Fitting a helical minibinder to a PepSY domain-containing protein

The starting design is an 83-residue minibinder whose two helices rest against one helix of its target, a PepSY domain-containing protein. All structures and binding outcomes here are predicted, not measured.

Target sequence: MIKRMLPLLIGLSVCGAALAQDMPAASQSTTSTARHTTTVTTWAAQPPTGGSTEDAVKTAIGNAGYKEVKDLEFKDGVWRSKARGGNKQWVKLAVGPVNGKVYAADAPSKLSKDEISAKLVTAGYQNVKDVKFDEGLWAAEAKTPHGDDVDLLVDPDDGSVVAKSRD

Starting design: DREREKRRIIREAIRRIILIIPGSIKVIIKFLEENLKAYLNPGYEYRLSPKEQAEAVIRIIAITIEAIIETIREAIRELRRAQ

Modelled complex:
């Protein structure tokens, strides 16, 4: 089956501009170097420069329908908190530091594990492993195109990388 | 010069496509192997029907094609900027 589905023409036909664009890694060499150093330091304590502020994150959580927020902290490359709305139940949330999107731990994933793996591979990540859905985000281990080991948090709806940190 | 830059853009696009395809094939192969092991291993809890497996493979192929198309689109945009 796989050999008969071996579309050599697909191998030469043609795509990746979006993945190259989604991985502007090709165009960010100097920033990449600084970001690697900054990312290692930043994931320990602080969100990236130009990302969402704590106040913007609280606003995004409120806009998602939650009325109370507690334990808001930046950890593992995303904002994490607990929040509750009208049903009075606390739900763990994650908020992307750049996209400002709220991910609820009780929300299902639109993409499956294998679809997430395909998204990461087509984005240029290598040796993708340990792909699992937890607390509203997919977690995975991989190598960047430059060979750096990274831990990834991935959006369950579109497969974009929300956060990465040095392994 | 202009021609060297255009060749670089084309070369990089081809390189990315060459990496995408075997990566996606590996994802498909791993997926199918896991499902085959489910039929051969009585301790394996979850397995998909043949129809569900085919649908999952089709979705992976669609993701791959979309990625390839976007690589071409970005290369075309870069070539237009290099003119």
């Amino acid at each position: 089956m796989i050999k008969r589905m071996l579309p050599l023409l697909i191998g030469l036909s043609v795509c990746g501009a979006a993945l190259a664009q989604d991985m502007p890694a090709a165009s960010q060499s100097t920033t990449s170097t600084a970001r690697h150093t900054t990312t290692v330091t930043t994931w320990a304590a602080q969100p990236p420069t130009g990302g969402s502020t704590e106040d913007a994150v609280k606003t995004a959580i409120g806009n998602a329908g939650y009325k109370e927020v507690k334990d808001l902290e930046f950890k593992d490359g995303v904002w994490r908190s607990k929040a509750r709305g009208g049903n009075k139940q606390w739900v763990k949330l994650a908020v992307g530091p750049v996209n400002g999107k709220v991910y609820a731990a009780d929300a299902p994933s639109k993409l499956s594990k294998d679809e997430i793996s395909a998204k990461l591979v087509t984005a240029g990540y290598q040796n993708v492993k340990d792909v699992k859905f937890d607390e509203g985000l997919w977690a995975a281990e991989a190598k960047t195109p430059h060979g750096d080991d990274v831990d990834l948090l991935v959006d369950p709806d579109d497969g974009s990388v929300v956060a990465k940190s040095r392994d | 010069d202009r021609e060297r830059e255009k060749r670089r853009i084309i070369r990089e696009a081809i390189r990315r496509i060459i990496l995408i395809i075997p990566g996606s094939i590996k994802v498909i192969i791993k997926f199918l192997e896991e499902n085959l092991k489910a039929y051969l291993n009585p301790g394996y809890e979850y397995r998909l029907s043949p129809k569900e497996q085919a649908e999952a493979v089709i979705r992976i192929i669609a993701i791959t094609i979309e990625a390839i198309i976007e690589t071409i689109r970005e290369a075309i945009r870069e070539l237009r900027r290099a003119q």

On binder helix 1, I20 meets target T122, V27 lies against target S117, A118 and V121, and F31 touches target D114. On helix 2, R59 forms a salt bridge with target E115, I60 meets D114, I63 spans E115, A118 and K119, and A67 sits against T122. Edits are always to the binder, and residues numbered above 100 always belong to the target. Each trial edits the reference, the best design so far.

1. The A67→L/E70→A variant is compared with the reference, and its predicted binding is worse. On helix 2, A67 fits against target T122, while E70 only grazes target G16. The variant cannot be placed reliably on the target, perhaps because leucine needs more room than alanine's methyl group.

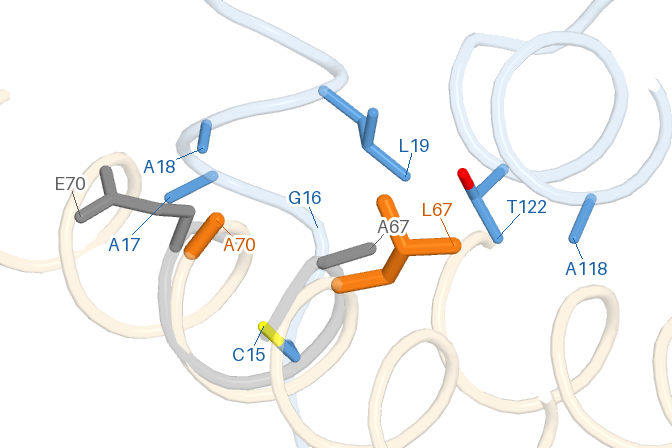
A67→L/E70→A overlaid on the reference pose near target G16 and T122, with old side chains gray, new ones orange and target residues blue. In every panel, a dashed line is a polar contact in that particular model; some don't hold up in repeat predictions, and the text doesn't count them.

2. I20→R/I69→L is flagged for a predicted loss of affinity. Binder I20 offers target T122 a nonpolar surface, whereas I69 has no lasting contact. No dependable pose emerges. A long, charged arginine may be a poor partner for threonine's methyl group.

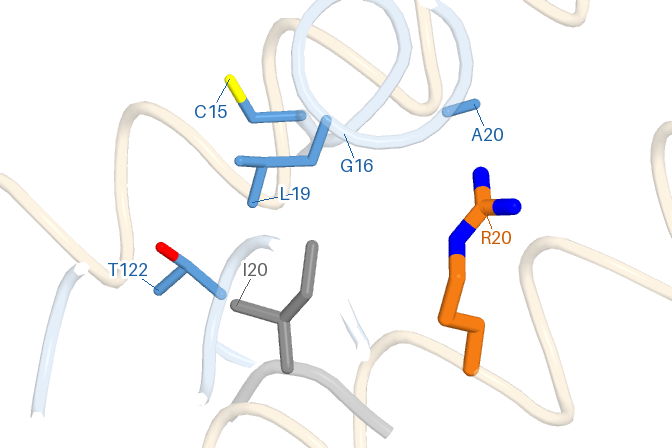
I20→R overlaid on the reference pose near target L19 and T122.

3. The predicted effect of I21→T/R59→K/A67→H on binding is negative. Binder I21 lies off the interface, but R59 pairs with target E115 and A67 touches T122. The variant's placement is uncertain. Lysine keeps the charge with less reach and histidine adds bulk, so either could contribute.

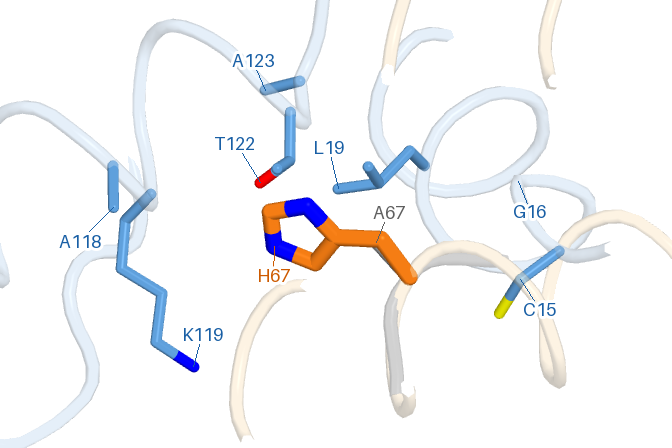
A67→H overlaid on the reference pose near target K119, T122 and A123.

4. Set against the reference, S24→N/Y46→E is predicted to bind far better. On helix 1, S24 only brushes target V121 and T122. In a shifted pose, the larger N24 settles against A118 and V121, plausibly filling space that serine leaves open. Loop position 46 has no steady contact before or after, though its new charge could still matter. Both edits enter the reference.

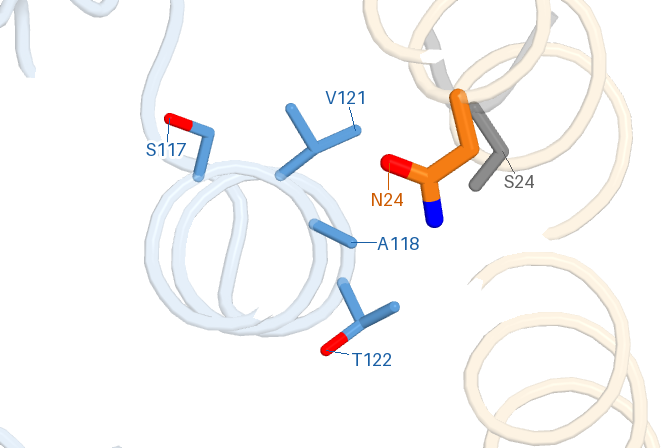
S24→N beside target A118, V121 and T122.

5. G23→W/R59→N is flagged for a large predicted loss of affinity. Binder G23 skims target V121, where tryptophan may not fit, and neutral asparagine cannot replace R59's salt bridge to E115. With no reliable pose, the two explanations stay entangled.

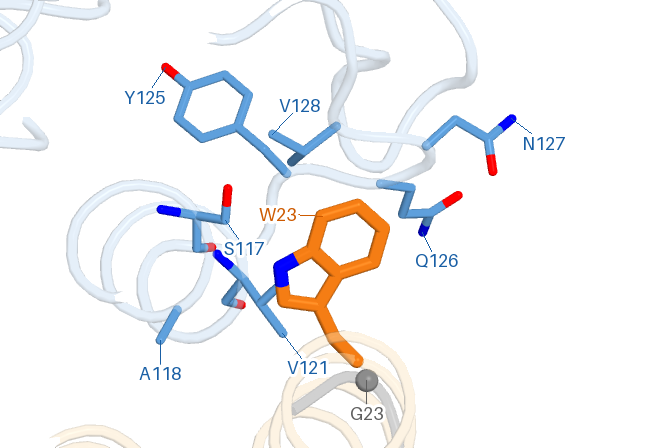
G23→W overlaid on the reference pose near target S117, V121 and Y125.

6. The effect of L19→A/N24→S/F31→Y on modelled binding is strongly negative. Binder L19 has no steady partner, N24 rests on target A118 and V121, and F31 meets D114. The variant finds no convincing placement. Returning to serine probably gives up packing, and tyrosine's added hydroxyl may also interfere.

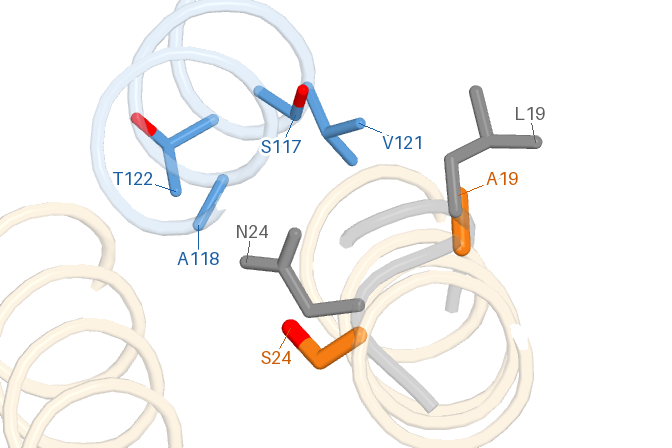
N24→S and L19→A overlaid on the reference pose near target A118, V121 and T122.

7. The I20→S/I63→F variant is predicted to bind far worse than the reference. These isoleucines reach the target from different helices, I20 at T122 and I63 across E115, A118 and K119. No trustworthy pose results. Serine likely supplies too little nonpolar surface, while a rigid phenyl ring may be the wrong shape.

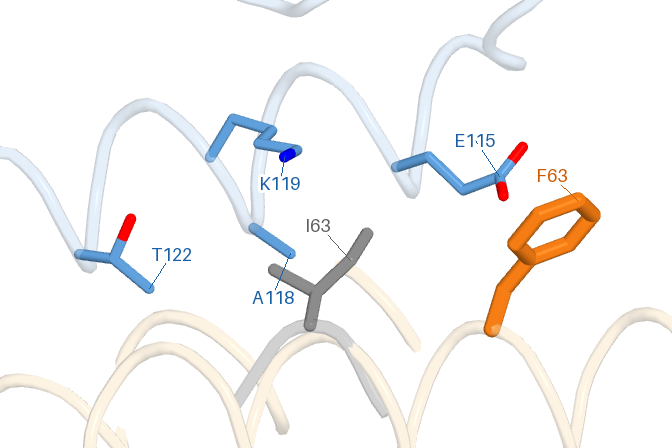
I63→F overlaid on the reference pose near target E115, A118 and K119.

8. The flag on I60→H/I63→Q/A67→L is a steep drop in expected affinity. Along helix 2, I60 lightly touches target D114 and A118, I63 covers the middle of the site, and A67 meets T122. Making this strip more polar while enlarging its end plausibly spoils the fit, though the variant's pose is unresolved.

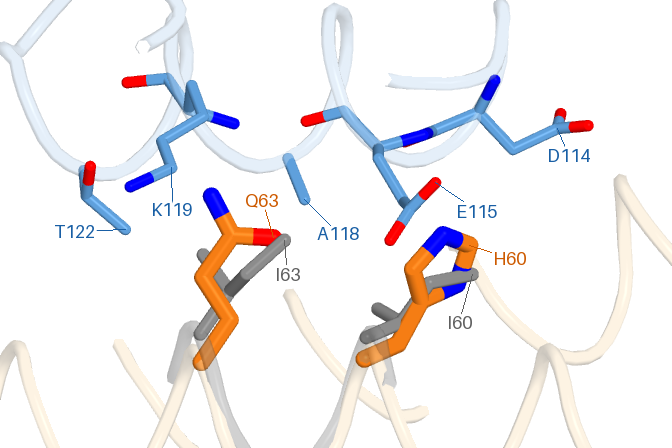
I63→Q and I60→H overlaid on the reference pose near target D114, E115 and A118.

9. The computed effect of R15→I/N24→Q on binding is negative. Binder position 15 stays out of steady contact. Q24 keeps the packing against target A118 and V121 and adds a hydrogen bond to A118's backbone. The pose shifts, bringing binder I60 onto A118 and taking V27 off D114. These contacts do not clearly explain the loss, but they show that an added hydrogen bond is no guarantee of improvement.

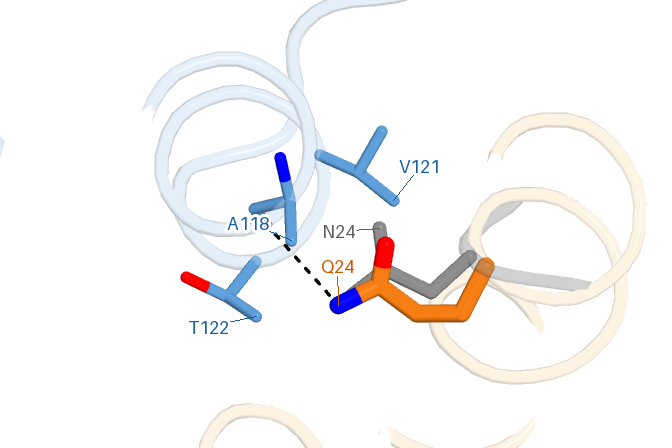
N24→Q near target A118, V121 and T122, with the old binder overlaid on the new pose.

10. Compared with the reference, R16→L/I63→R/A67→M has far worse predicted binding. Binder R16 grazes target T122, A67 sits against it, and I63 lies over E115, A118 and K119. The variant has no settled pose. Arginine at 63 might pair with E115, but it would also put charge beside nonpolar A118 and positive K119, and methionine may crowd T122.

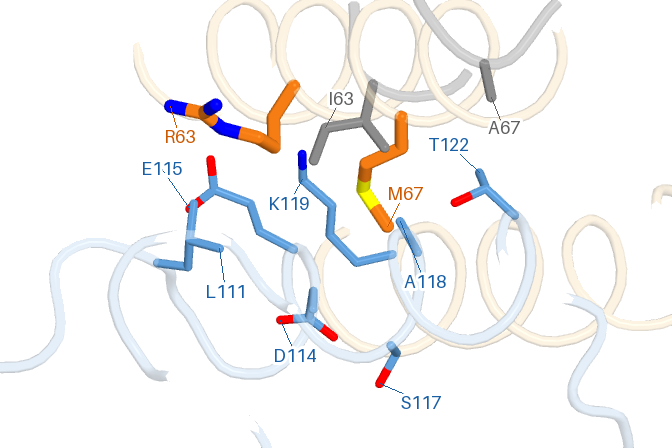
I63→R and A67→M overlaid on the reference pose near target E115, A118, K119 and T122.

11. R16→T/N24→S/L40→Y is flagged for a large fall in predicted affinity. Binder R16 only skims target T122 and L40 is off the interface, so N24, against A118 and V121, has the most contact to lose. That makes serine a suspect, although there is no reliable pose to check.

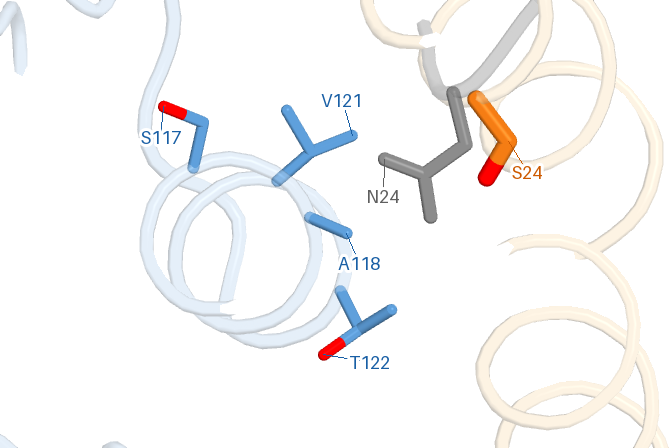
N24→S overlaid on the reference pose near target A118 and V121.

12. The expected effect of I20→M/E34→Q on binding is strongly negative. Binder E34 forms a salt bridge with target K113 but also sits near the like-charged D114, so glutamine would remove attraction and repulsion together. Flexible methionine may fit T122 less snugly than branched I20. How the variant sits remains unclear.

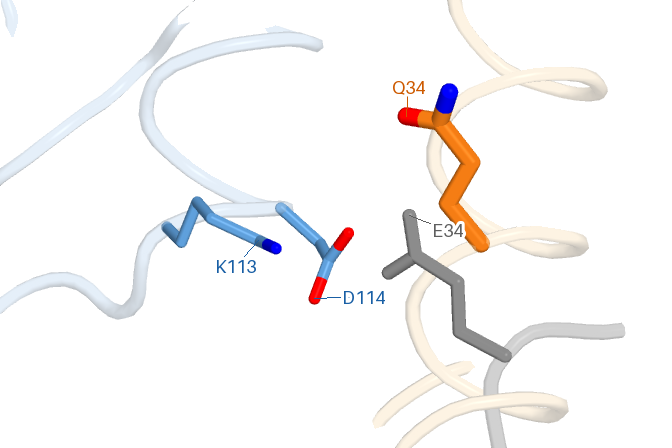
E34→Q overlaid on the reference pose near target K113 and D114.

13. The N35→Q/A56→R/I58→L variant is weighed against the reference, and its predicted binding is better. Where A56 on helix 2 has no steady contact, R56 hydrogen-bonds to target S112, lies against S112 and E115, and forms a salt bridge with D114. As the pose shifts, binder E45 pairs with K113 and E34 loses its close approach to D114. Positions 35 and 58 stay off the interface, so arginine is the likeliest contributor, though it is not tested alone. All three edits join the reference.

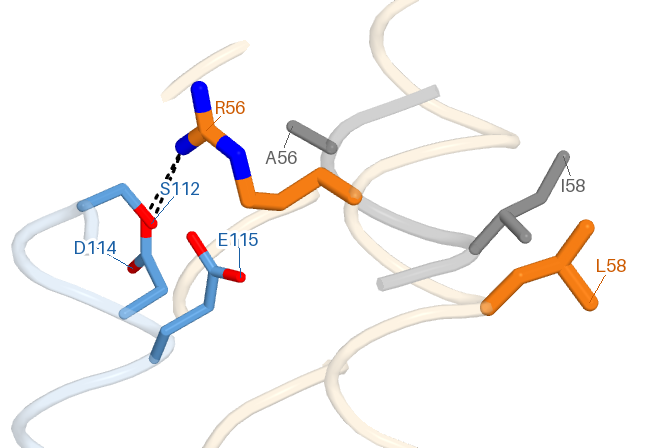
A56→R and I58→L, shown with target S112, D114 and E115.

14. The flag on L19→I/F31→W is a large loss of modelled affinity. On helix 1, L19 just reaches target V121 and F31 rests against D114. The variant cannot be placed with confidence. Tryptophan may be too broad for that spot, and isoleucine's branching may alter local packing.

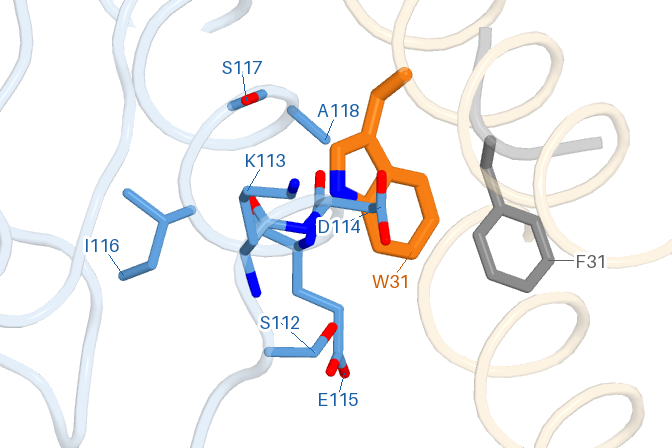
F31→W overlaid on the reference pose near target K113, D114 and S117.

15. The predicted effect of N24→S/R56→A on binding is negative. In a shifted pose, S24 merely brushes target V121 and T122, A56 loses arginine's hold on S112, D114 and E115, and binder E45 parts from K113. Undoing both edits supports the value of N24 and R56 together, without separating their shares.

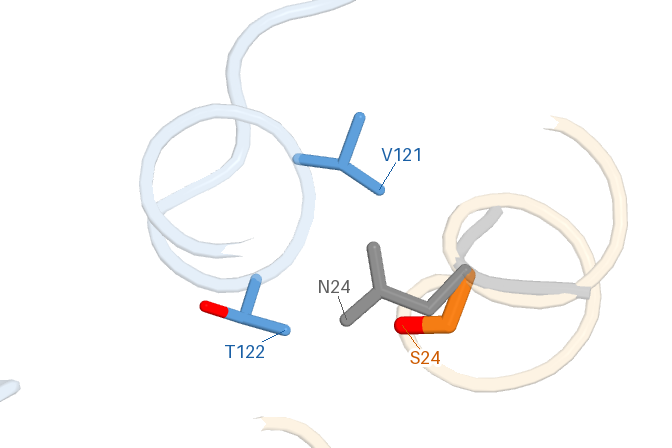
N24→S near target V121 and T122, with the old binder overlaid on the new pose.

16. Against the reference, R7→E/N24→Q is predicted to bind far worse. Binder position 7 has no lasting contact with either charge. Q24 meets target T122 instead of A118 and V121, and again the pose moves, with binder I60 gaining A118 and V27 losing D114. The repeat suggests that glutamine's extra length nudges the helices out of register.

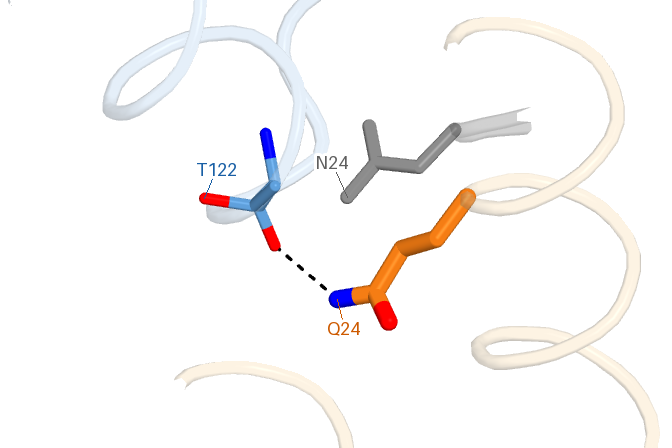
N24→Q near target T122, with the old binder overlaid on the new pose.

17. R16→T/N24→T/R56→F is flagged for a sharp decline in predicted affinity. In this reference, binder R16 hydrogen-bonds to the backbone of target T122, which threonine is probably too short to do. T24 may fit A118 and V121 less well than asparagine, and F56 cannot reproduce the polar bonds to S112 and D114. No clear pose emerges.

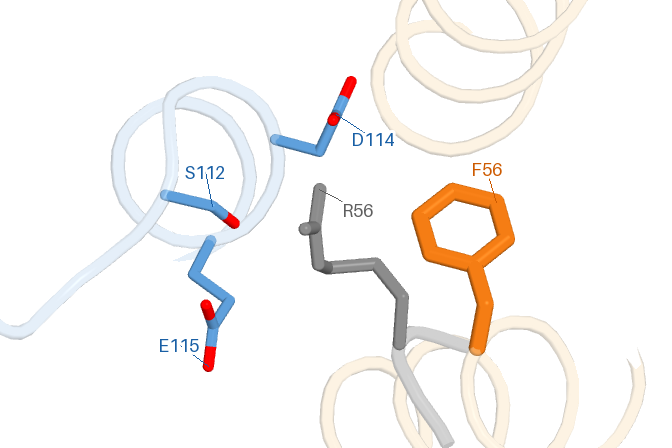
R56→F overlaid on the reference pose near target S112, D114 and E115.

18. The effect of R16→W/R59→K on computed binding is strongly negative. The replaced arginines hold target T122's backbone and E115's carboxylate, respectively, and without them the placement is uncertain. Their reach and forked hydrogen-bonding tips may be hard for tryptophan or lysine to imitate.

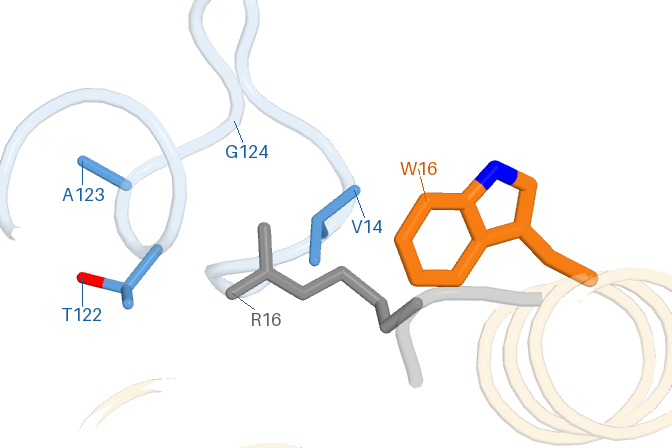
R16→W overlaid on the reference pose near target T122, A123 and G124.

The best design comes from trial 13 and carries S24→N/N35→Q/Y46→E/A56→R/I58→L. It is predicted to bind far better than the start, with a confidently modelled interface.

Final design: DREREKRRIIREAIRRIILIIPGNIKVIIKFLEEQLKAYLNPGYEERLSPKEQAERVLRIIAITIEAIIETIREAIRELRRAQ

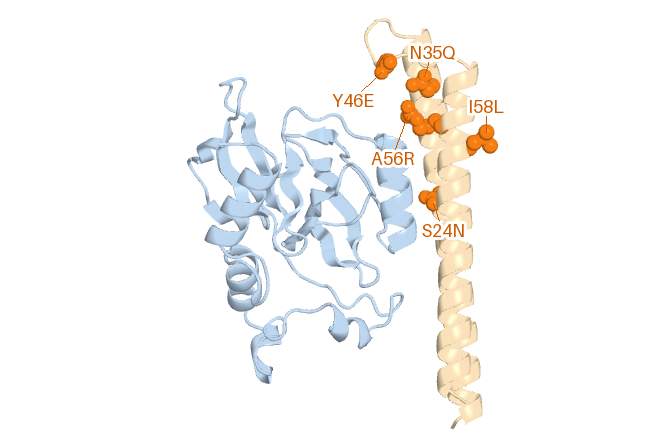
The final complex, with the target pale blue, the binder pale orange and side chains that differ from the start as orange spheres.

The predictions favor a binder that matches the target helix's changing chemistry. At the charged end, they favor long, positive side chains at binder positions 56 and 59, facing target D114 and E115, and acidic E45 opposite K113. Along the helix, they favor close nonpolar packing from binder I20, V27, F31 and I63, a compact asparagine at 24 against target A118 and V121, and a small alanine at 67 beside T122. Binder R16 completes that end by reaching T122's backbone.

Every trial combines edits, so the cautions for single positions are inferences. The predictions disfavor variants with added bulk at binder positions 23, 31 or 67, replacements for I20 or I63, serine, threonine or glutamine at 24, or the loss of an interface arginine.